The target is a DUF4031 domain-containing protein from Pseudomonadota.

Target sequence: MAVYVDAAIWKWVGHRWCHLLADDTDELHRFAAQLGIKRSSYQGPPKTSAPHYDITGFERDRAVRLGAIECSREEIVAIFRRVRVPKGKIR

Starting antibody Fv, numbered sequentially along each chain: VH: EVQLVESGGGLVQPGGSLRLSCAASGFTFSRFTMNWVRQAPGKGLEWVSWISNSGGTIYYADSVKGRFTISRDNAKNSLSLQMNSLRDEDTAVYYCARFVWYEDYPGMDVWGQGTTVTVSS VL: DIQMTQSPSSVSASVGDRVTITCRASQGISNFLAWYQQKPGKAPKFLIYAASNLASGVPSRFSGSGSGTDFTLTISSLQPEDFATYYCLQYYGSPDTFGGGTKVEIK

In silico complex, binder last:
Amino acid sequence: MAVYVDAAIWKWVGHRWCHLLADDTDELHRFAAQLGIKRSSYQGPPKTSAPHYDITGFERDRAVRLGAIECSREEIVAIFRRVRVPKGKIR
Amino acid sequence: EVQLVESGGGLVQPGGSLRLSCAASGFTFSRFTMNWVRQAPGKGLEWVSWISNSGGTIYYADSVKGRFTISRDNAKNSLSLQMNSLRDEDTAVYYCARFVWYEDYPGMDVWGQGTTVTVSS
Amino acid sequence: DIQMTQSPSSVSASVGDRVTITCRASQGISNFLAWYQQKPGKAPKFLIYAASNLASGVPSRFSGSGSGTDFTLTISSLQPEDFATYYCLQYYGSPDTFGGGTKVEIK
Repeated sequence: MAVYVDAAIWKWVGHRWCHLLADDTDELHRFAAQLGIKRSSYQGPPKTSAPHYDITGFERDRAVRLGAIECSREEIVAIFRRVRVPKGKIR
Repeated sequence: EVQLVESGGGLVQPGGSLRLSCAASGFTFSRFTMNWVRQAPGKGLEWVSWISNSGGTIYYADSVKGRFTISRDNAKNSLSLQMNSLRDEDTAVYYCARFVWYEDYPGMDVWGQGTTVTVSS
Repeated sequence: DIQMTQSPSSVSASVGDRVTITCRASQGISNFLAWYQQKPGKAPKFLIYAASNLASGVPSRFSGSGSGTDFTLTISSLQPEDFATYYCLQYYGSPDTFGGGTKVEIK
């Protein structure tokens, strides 16, 4: 039961970006709301297979302050695979 | 029972060094960000440093930056503060505190009893 | 750095009085503000998180309000055990910063 972030290395629209994931989708939404992240930043089925939020480097620092686990590229890929929703299901 | 116990305080001369330790028990230490907070005699609280649960992110107060080093050993459930180039104004009680948010409420909910550092000639 | 200006620095009050303490942030911090109570010789006690929510076990006479830059801690009916020093803390951005404290003492 944890929340995860990777490195904020993707530059877009004047910000560095990373991913916010959680073991459980309800947990993901609750944590994102506590950070003040809009639901419109949510990426999930059917658009993407793995529930996550795209967050800025500033939001990442707050997430880490609040206890999000910092993951390597390999670790975050493993979490993406673990939390993905099978094709054809909509949540 | 959730506990934090500081140790390593003492009397040291200006320019000296001291290493504080904080032993954690009763919770999964590696899941929490950890903090040092100090309080000079008769003064208010001053946040000193925090370290992320993995140790990958660290911040310091400007007053200690370059002189103090926070670290953690998740295998040993320990937090440390290496204090170098000590000054009179570093005299304080030093507290370690865990920062909780996961599942509940963000804040420093558990504090140690404090360890006293005195920097004096 | 985000600076927290806490006022008043002290207040004299009687049991049963309503006590109000304020903190002002040098920039917007949304609701990322906590309140702590400290008695002499003791570690601080966690009171309020996210500006307005009571920590576990905190009596309902304590309340917090505010968002953005202006924040208030209120004790609706002061009790003998509430004589202490109160601190706000912002955790919006690092470095974290405490307010200067407000000592609540017997009138």

Every structure and outcome described here is a prediction, and none comes from a binding experiment.

The first mutant, heavy-chain Trp50→Gln + Glu103→Trp, ranks far worse than the starting design. Heavy-chain Trp50 originally lies against target Val64 and Arg65, while Glu103 of the same chain sits near the like charge of target Glu27. The mutant cannot be placed reliably on the target. Any relief of charge repulsion is probably outweighed by the lost ring at 50, the added bulk at 103, or both.

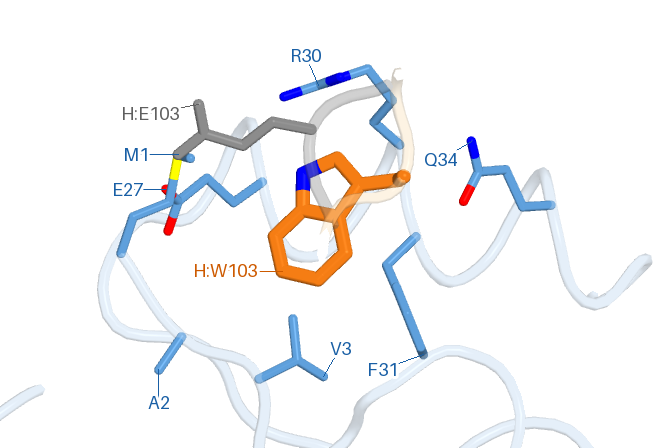
Heavy-chain Glu103→Trp near target Glu27, Arg30 and Gln34, with the old side chain in gray, the new one in orange and target residues in blue. The close-ups each come from a single predicted structure, whose polar contacts are dashed; some don't hold up in repeat predictions, and the text doesn't count them.

Heavy-chain Ser52→Met + Trp101→Phe is predicted to weaken binding greatly. The serine normally hydrogen-bonds to target Glu70, and the tryptophan covers target Phe31, Gln34 and Leu66. Methionine has no hydroxyl to offer, and phenylalanine spans less surface. Either change could be costly, but the mutant's position is too uncertain to show new contacts.

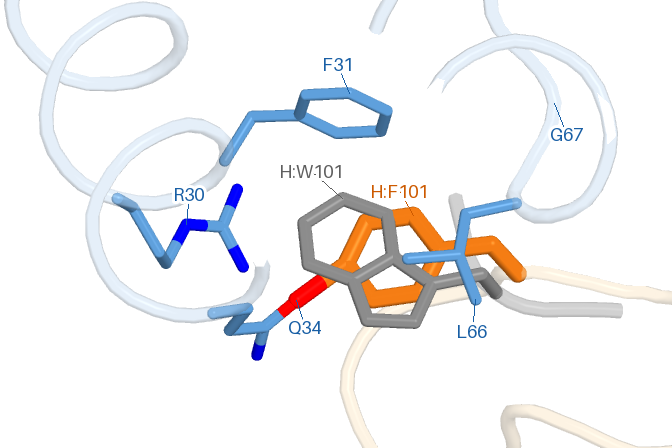
Heavy-chain Trp101→Phe beside target Phe31, Gln34 and Leu66.

With heavy-chain Thr57→Gln + Glu103→Gly, the modelled interaction gets weaker. The glutamine hydrogen-bonds to target Arg60 and Asp61 and touches Val64, but it holds target Glu70 through its backbone, where threonine uses its side chain. The glycine has no stable partner, and heavy-chain Trp101 gains contact with target Glu27. Added contacts therefore need not improve a design; perhaps these fail to replace the threonine hydroxyl.

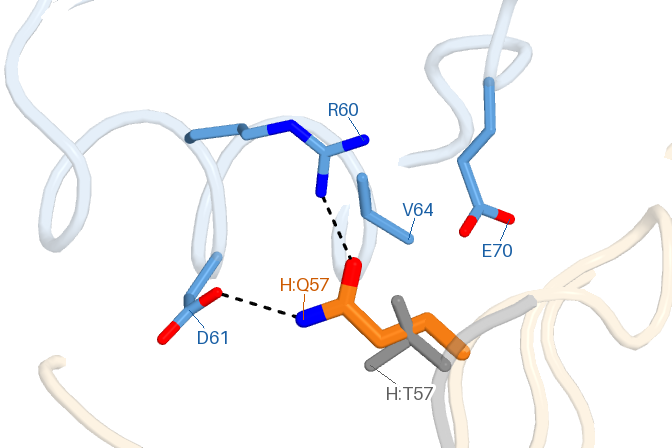
Heavy-chain Thr57→Gln among target Arg60, Asp61, Val64 and Glu70.

Heavy-chain Trp50→Gln + Phe99→Glu is predicted to be very damaging. In the starting design both rings lie against target Arg65, with the tryptophan also reaching Val64 and the phenylalanine Leu66. No dependable complex emerges for the mutant. Although glutamate might seem a natural partner for arginine, the result suggests that these polar side chains cannot stand in for the aromatic pair.

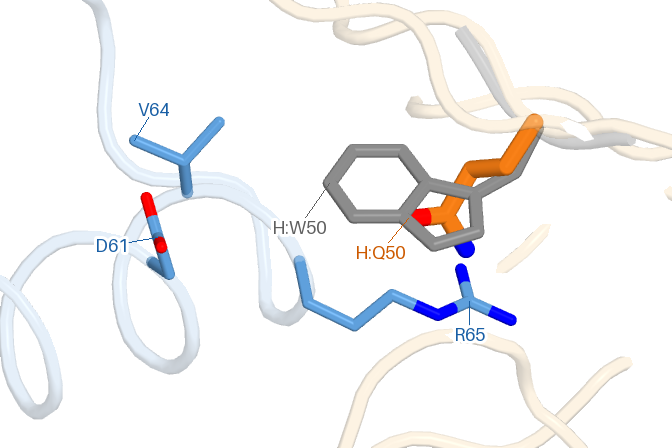
Heavy-chain Trp50→Gln, laid onto the earlier design's pose, with target Asp61, Val64 and Arg65.

The mutant carrying heavy-chain Asn53→Tyr + Ser54→Leu ranks worse than the start. The original asparagine hydrogen-bonds to the backbone of target Gly67, and the serine to target Glu70. Both replacements are larger, and the leucine side chain cannot donate a hydrogen bond. Crowding or lost polar contacts may be responsible, though the binding geometry is unresolved.

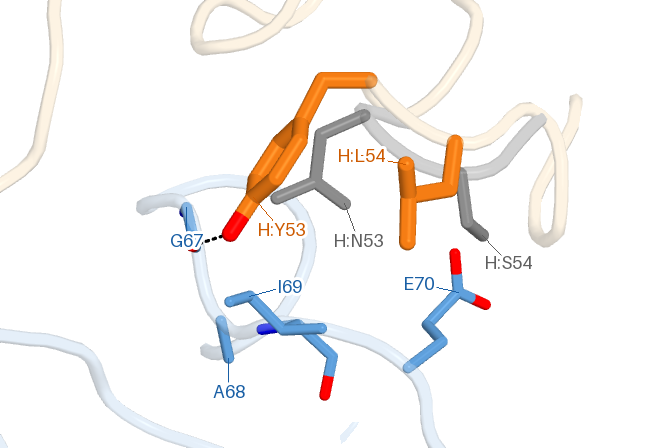
Heavy-chain Asn53→Tyr + Ser54→Leu along the target loop from Gly67 to Glu70.

Heavy-chain Thr57→Val + Tyr102→Thr makes the modelled interaction much weaker. Before mutation, these residues hydrogen-bond to target Glu70 and Glu27, respectively. Valine keeps threonine's branched shape but lacks its hydroxyl, and a threonine at 102 has far less reach than tyrosine. Both bonds are plausibly lost, but there is no trustworthy pose to confirm it.

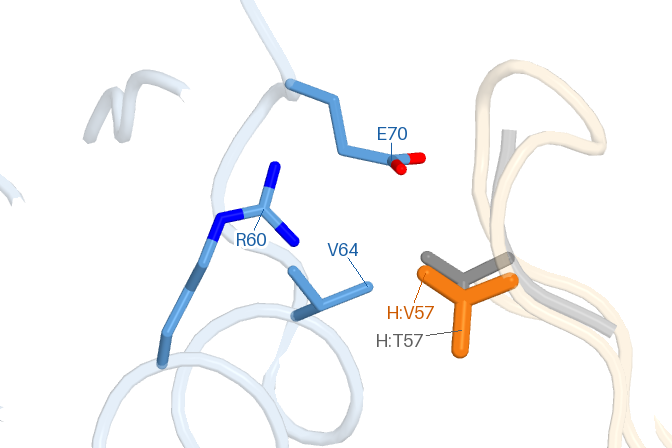
Heavy-chain Thr57→Val near target Arg60, Val64 and Glu70.

Heavy-chain Glu103→Gly + Pro106→Val is predicted to be tolerated, ranking about level with the start. Glycine removes the negative charge near target Glu27 and forms a backbone hydrogen bond to target Gln34, which also gains a bond from heavy-chain Trp101. Valine, like proline, only grazes target Leu66. These seemingly favorable contacts bring no net benefit, so the starting design stays.

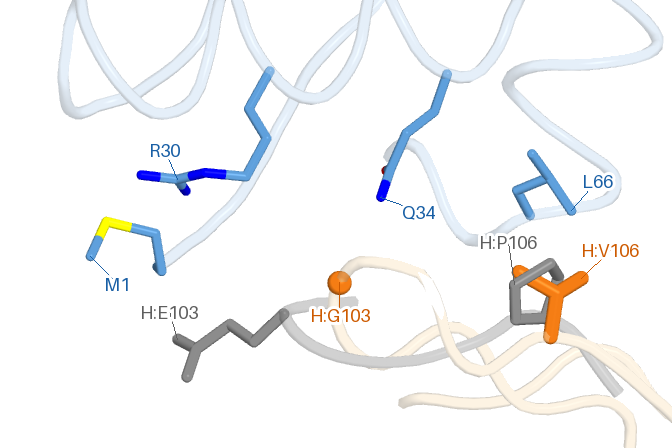
Heavy-chain Glu103→Gly + Pro106→Val with target Arg30, Gln34 and Leu66.

Heavy-chain Gly56→Ser + light-chain Asp96→Ser ranks far worse. The glycine makes only glancing contact with target Glu70, whereas the aspartate forms a salt bridge with target Arg65. Losing that charge pair is the more obvious explanation, but the mutant finds no well-defined placement, and a cost from replacing the flexible glycine cannot be excluded.

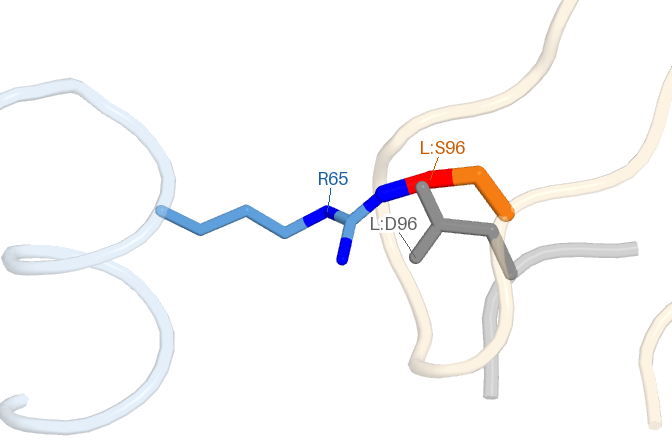
Light-chain Asp96→Ser beside target Arg65.

Heavy-chain Asn53→Val + Gly56→Arg is predicted to strengthen binding. Valine trades the hydrogen bond to the backbone of target Gly67 for packing against Gly67 and Ile69. Arginine extends along target Glu70, hydrogen-bonds to its backbone and reaches Glu75 to form a salt bridge. Nearby, heavy-chain Thr57 adds contact with target Val64 and a backbone hydrogen bond to Glu70, and heavy-chain Trp101 meets target Val3. Heavy-chain Tyr59 loses its bond to target Asp61, and light-chain Tyr92 its contact with target Phe58.

A nonpolar group beside isoleucine and a long cation beside two glutamates both make chemical sense, so neither mutation can take sole credit. Both are carried forward in the best design so far.

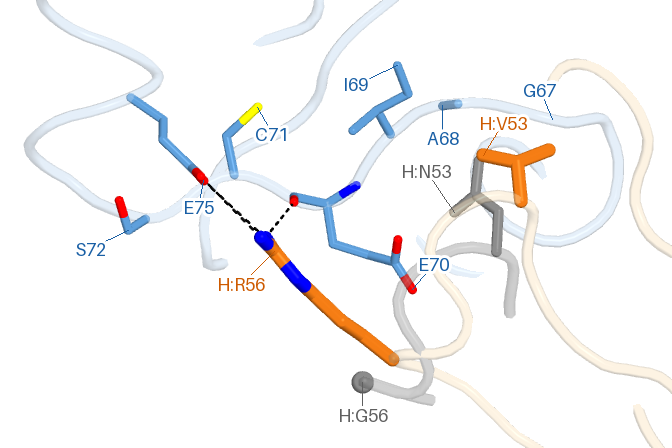
Heavy-chain Asn53→Val + Gly56→Arg with target Gly67, Ile69, Glu70 and Glu75.

On this new background, heavy-chain Arg56→Lys + Phe99→Ser is predicted to weaken binding sharply. Lysine keeps the charge but lacks the broad guanidinium group of the arginine that engages target Glu70 and Glu75. Serine removes the ring lying on target Arg65 and Leu66. The resulting complex is too uncertain to show whether lysine alone would serve.

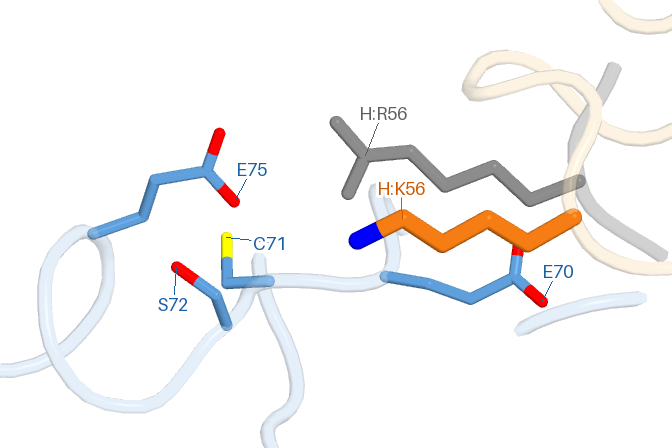
Heavy-chain Arg56→Lys near target Glu70 and Glu75.

Heavy-chain Asn35→Gln + light-chain Asp96→Asn ranks far below the best design so far. Both original residues hold target Arg65, by a hydrogen bond and a salt bridge respectively. The glutamine makes no lasting contact, and the neutral asparagine only brushes the arginine. Target Arg65 picks up hydrogen bonds to light-chain Ser94 and the Tyr92 backbone, but loses a bond to heavy-chain Thr33 and its packing with heavy-chain Phe99. Even conservative mutations appear able to disrupt this network.

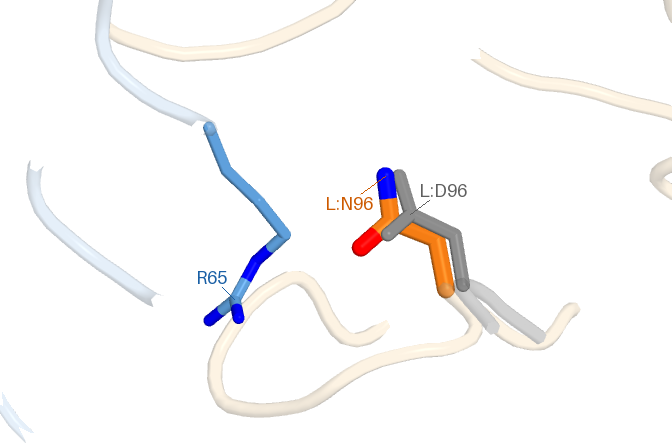
Light-chain Asp96→Asn beside target Arg65.

With heavy-chain Thr57→Val + light-chain Tyr91→Ile, the modelled interaction becomes far weaker. The threonine rests on target Val64 and bonds to Glu70 through both side chain and backbone, while the tyrosine now just skims target Arg62. The mutant has no reliable docking arrangement. Valine at 57 again accompanies a large loss, which hints that the hydroxyl matters, although each case includes a second mutation.

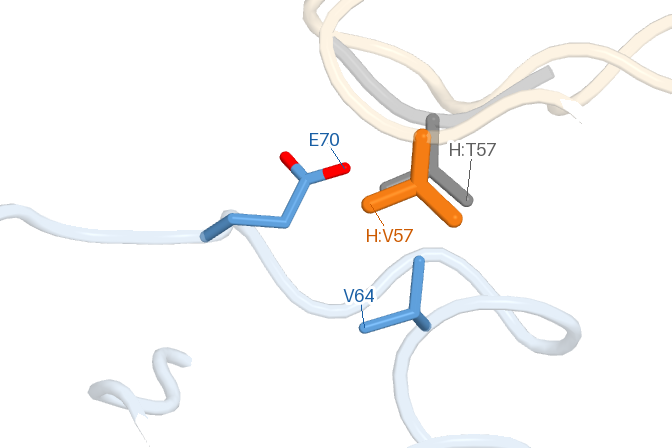
Heavy-chain Thr57→Val with target Val64 and Glu70.

Heavy-chain Ser54→Thr + Glu103→Gly is predicted to be advantageous. Threonine preserves the hydrogen bond to target Glu70 and, with its extra methyl group, adds packing against Ile69 and Glu70. Glycine replaces a glutamate that has no steady partner here and bonds through its backbone to target Gln34. Since earlier mutants containing this glycine bring no gain, threonine may be the main contributor, but it is not tested alone. Both mutations join the best design so far.

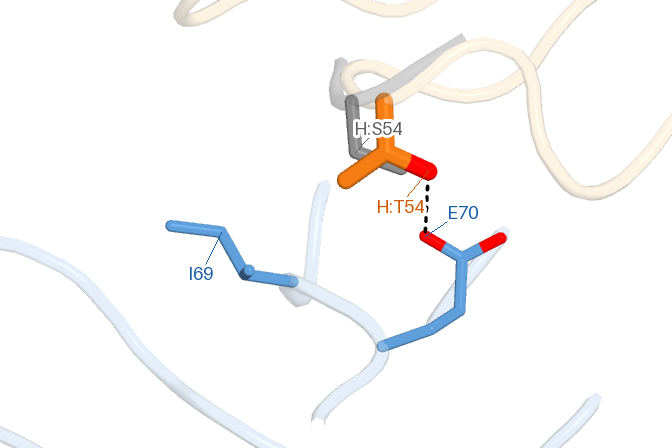
Heavy-chain Ser54→Thr beside target Ile69 and Glu70.

Heavy-chain Pro106→Val + light-chain Tyr91→Phe leaves predicted binding essentially unchanged. Position 106 stays at the fringe of target Leu66. The phenylalanine settles against that leucine, in place of tyrosine's faint contact with target Arg62, and heavy-chain Trp101 gains a hydrogen bond to target Gln34. These peripheral positions seem to accept modest changes, but neither mutation is kept.

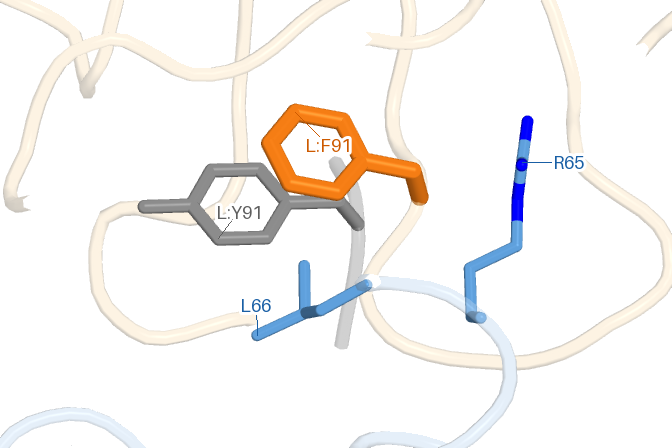
Light-chain Tyr91→Phe near target Arg65 and Leu66.

Heavy-chain Arg56→Gly + light-chain Asp96→Ser is predicted to be severely damaging. Glycine gives up the salt bridge to target Glu75 and nearly all contact with Glu70. Serine still hydrogen-bonds to target Arg65 but cannot pair with its charge, and heavy-chain Thr33 loses a bond to that arginine. Removing both salt bridges together probably explains the size of the loss.

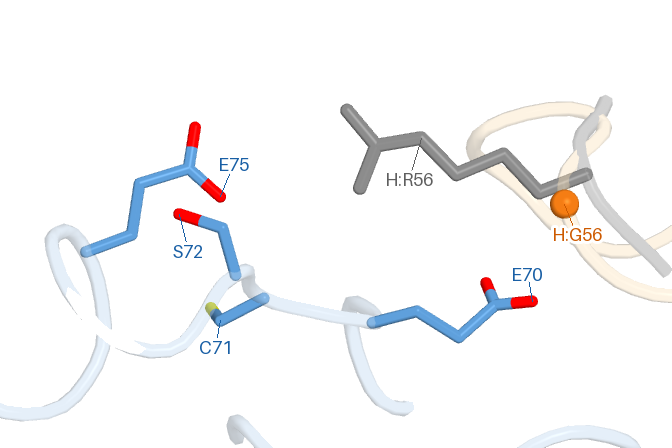
Heavy-chain Arg56→Gly with target Glu70, Ser72 and Glu75.

Heavy-chain Trp50→Asp + light-chain Asp96→Trp ranks worse. Ring and acid exchange roles around target Arg65: the new aspartate makes the salt bridge and the new tryptophan supplies packing. Heavy-chain Tyr59 gains contact with target Asp61 and Arg65, but heavy-chain Thr33 and Asn35 lose hydrogen bonds to the arginine, and heavy-chain Arg56 stops packing against target Glu70. Keeping both kinds of chemistry may limit the damage, yet their original arrangement appears to fit better.

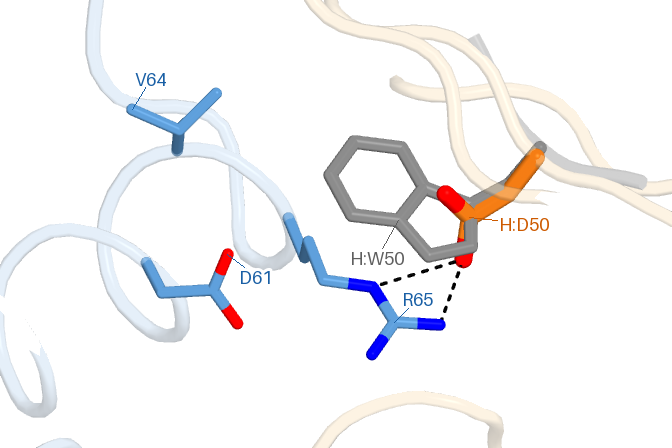
Heavy-chain Trp50→Asp near target Asp61, Val64 and Arg65.

Heavy-chain Thr54→Phe + light-chain Ser94→Glu is predicted to weaken binding greatly. Phenylalanine still touches target Ile69 but loses threonine's packing and hydrogen bond with Glu70. The serine lies at the edge of target Arg65, and the glutamate replacing it finds no consistent partner. A missing hydroxyl and an unpaired charge could each contribute.

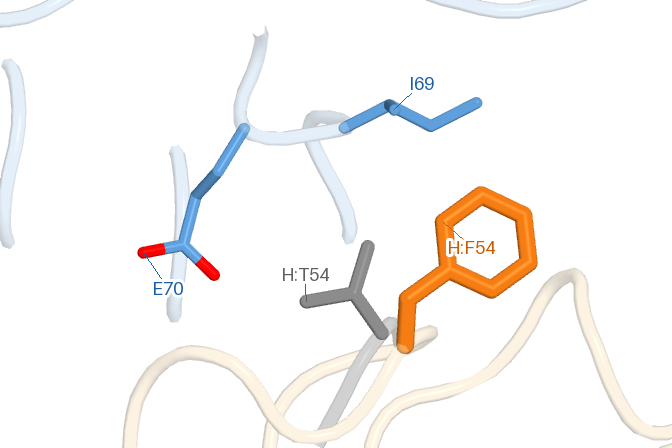
Heavy-chain Thr54→Phe beside target Ile69 and Glu70.

With heavy-chain Thr33→Ser + Arg56→Gln, the modelled interaction gets much weaker. The threonine lies against target Arg65 and bonds to both its backbone and side chain, while the binder's arginine engages target Glu70 and Glu75. Serine lacks the methyl group and glutamine the positive charge, so both sites may loosen, although the mutant cannot be positioned with confidence.

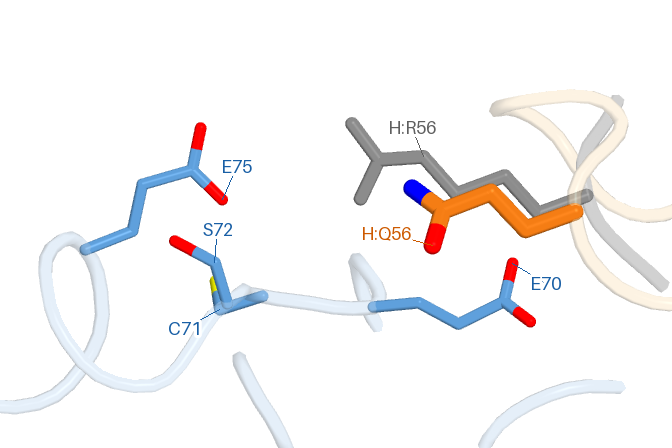
Heavy-chain Arg56→Gln near target Glu70 and Glu75.

The best design overall carries heavy-chain Asn53→Val + Ser54→Thr + Gly56→Arg + Glu103→Gly. It ranks far better than the start, and its interface is predicted with moderate confidence.

Final sequence: VH: EVQLVESGGGLVQPGGSLRLSCAASGFTFSRFTMNWVRQAPGKGLEWVSWISVTGRTIYYADSVKGRFTISRDNAKNSLSLQMNSLRDEDTAVYYCARFVWYGDYPGMDVWGQGTTVTVSS VL: DIQMTQSPSSVSASVGDRVTITCRASQGISNFLAWYQQKPGKAPKFLIYAASNLASGVPSRFSGSGSGTDFTLTISSLQPEDFATYYCLQYYGSPDTFGGGTKVEIK

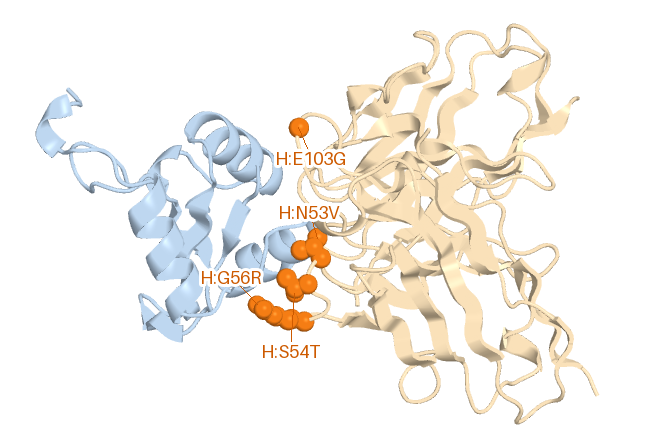
The whole final complex, with the target in pale blue, the binder in pale orange and the side chains that differ from the start as orange spheres.

The predictions favor a binder organized around target Arg65 and Glu70, although the paired mutations make each position's role an inference. Around Arg65 they favor an acid at light-chain 96, aromatic rings at heavy-chain 50 and 99, and short hydrogen-bonding side chains, threonine and asparagine, at heavy-chain 33 and 35. Around Glu70 they favor small hydroxyl-bearing residues at heavy-chain 52, 54 and 57, with a compact nonpolar residue at 53 against target Ile69 and an arginine at 56 reaching target Glu75.

Further aromatic contacts complete the modelled interface: heavy-chain Trp101 covers target Val3, Phe31 and Leu66, and light-chain Phe32 and Tyr92 lie against target Arg62. Glycine suits heavy-chain 103 beside target Gln34, while heavy-chain 106 and light-chain 91 allow some variation. The predictions argue against neutralizing the salt bridges, shrinking the central aromatic residues, replacing the hydroxyls around target Glu70 with larger or nonpolar groups, or rearranging the partners of target Arg65.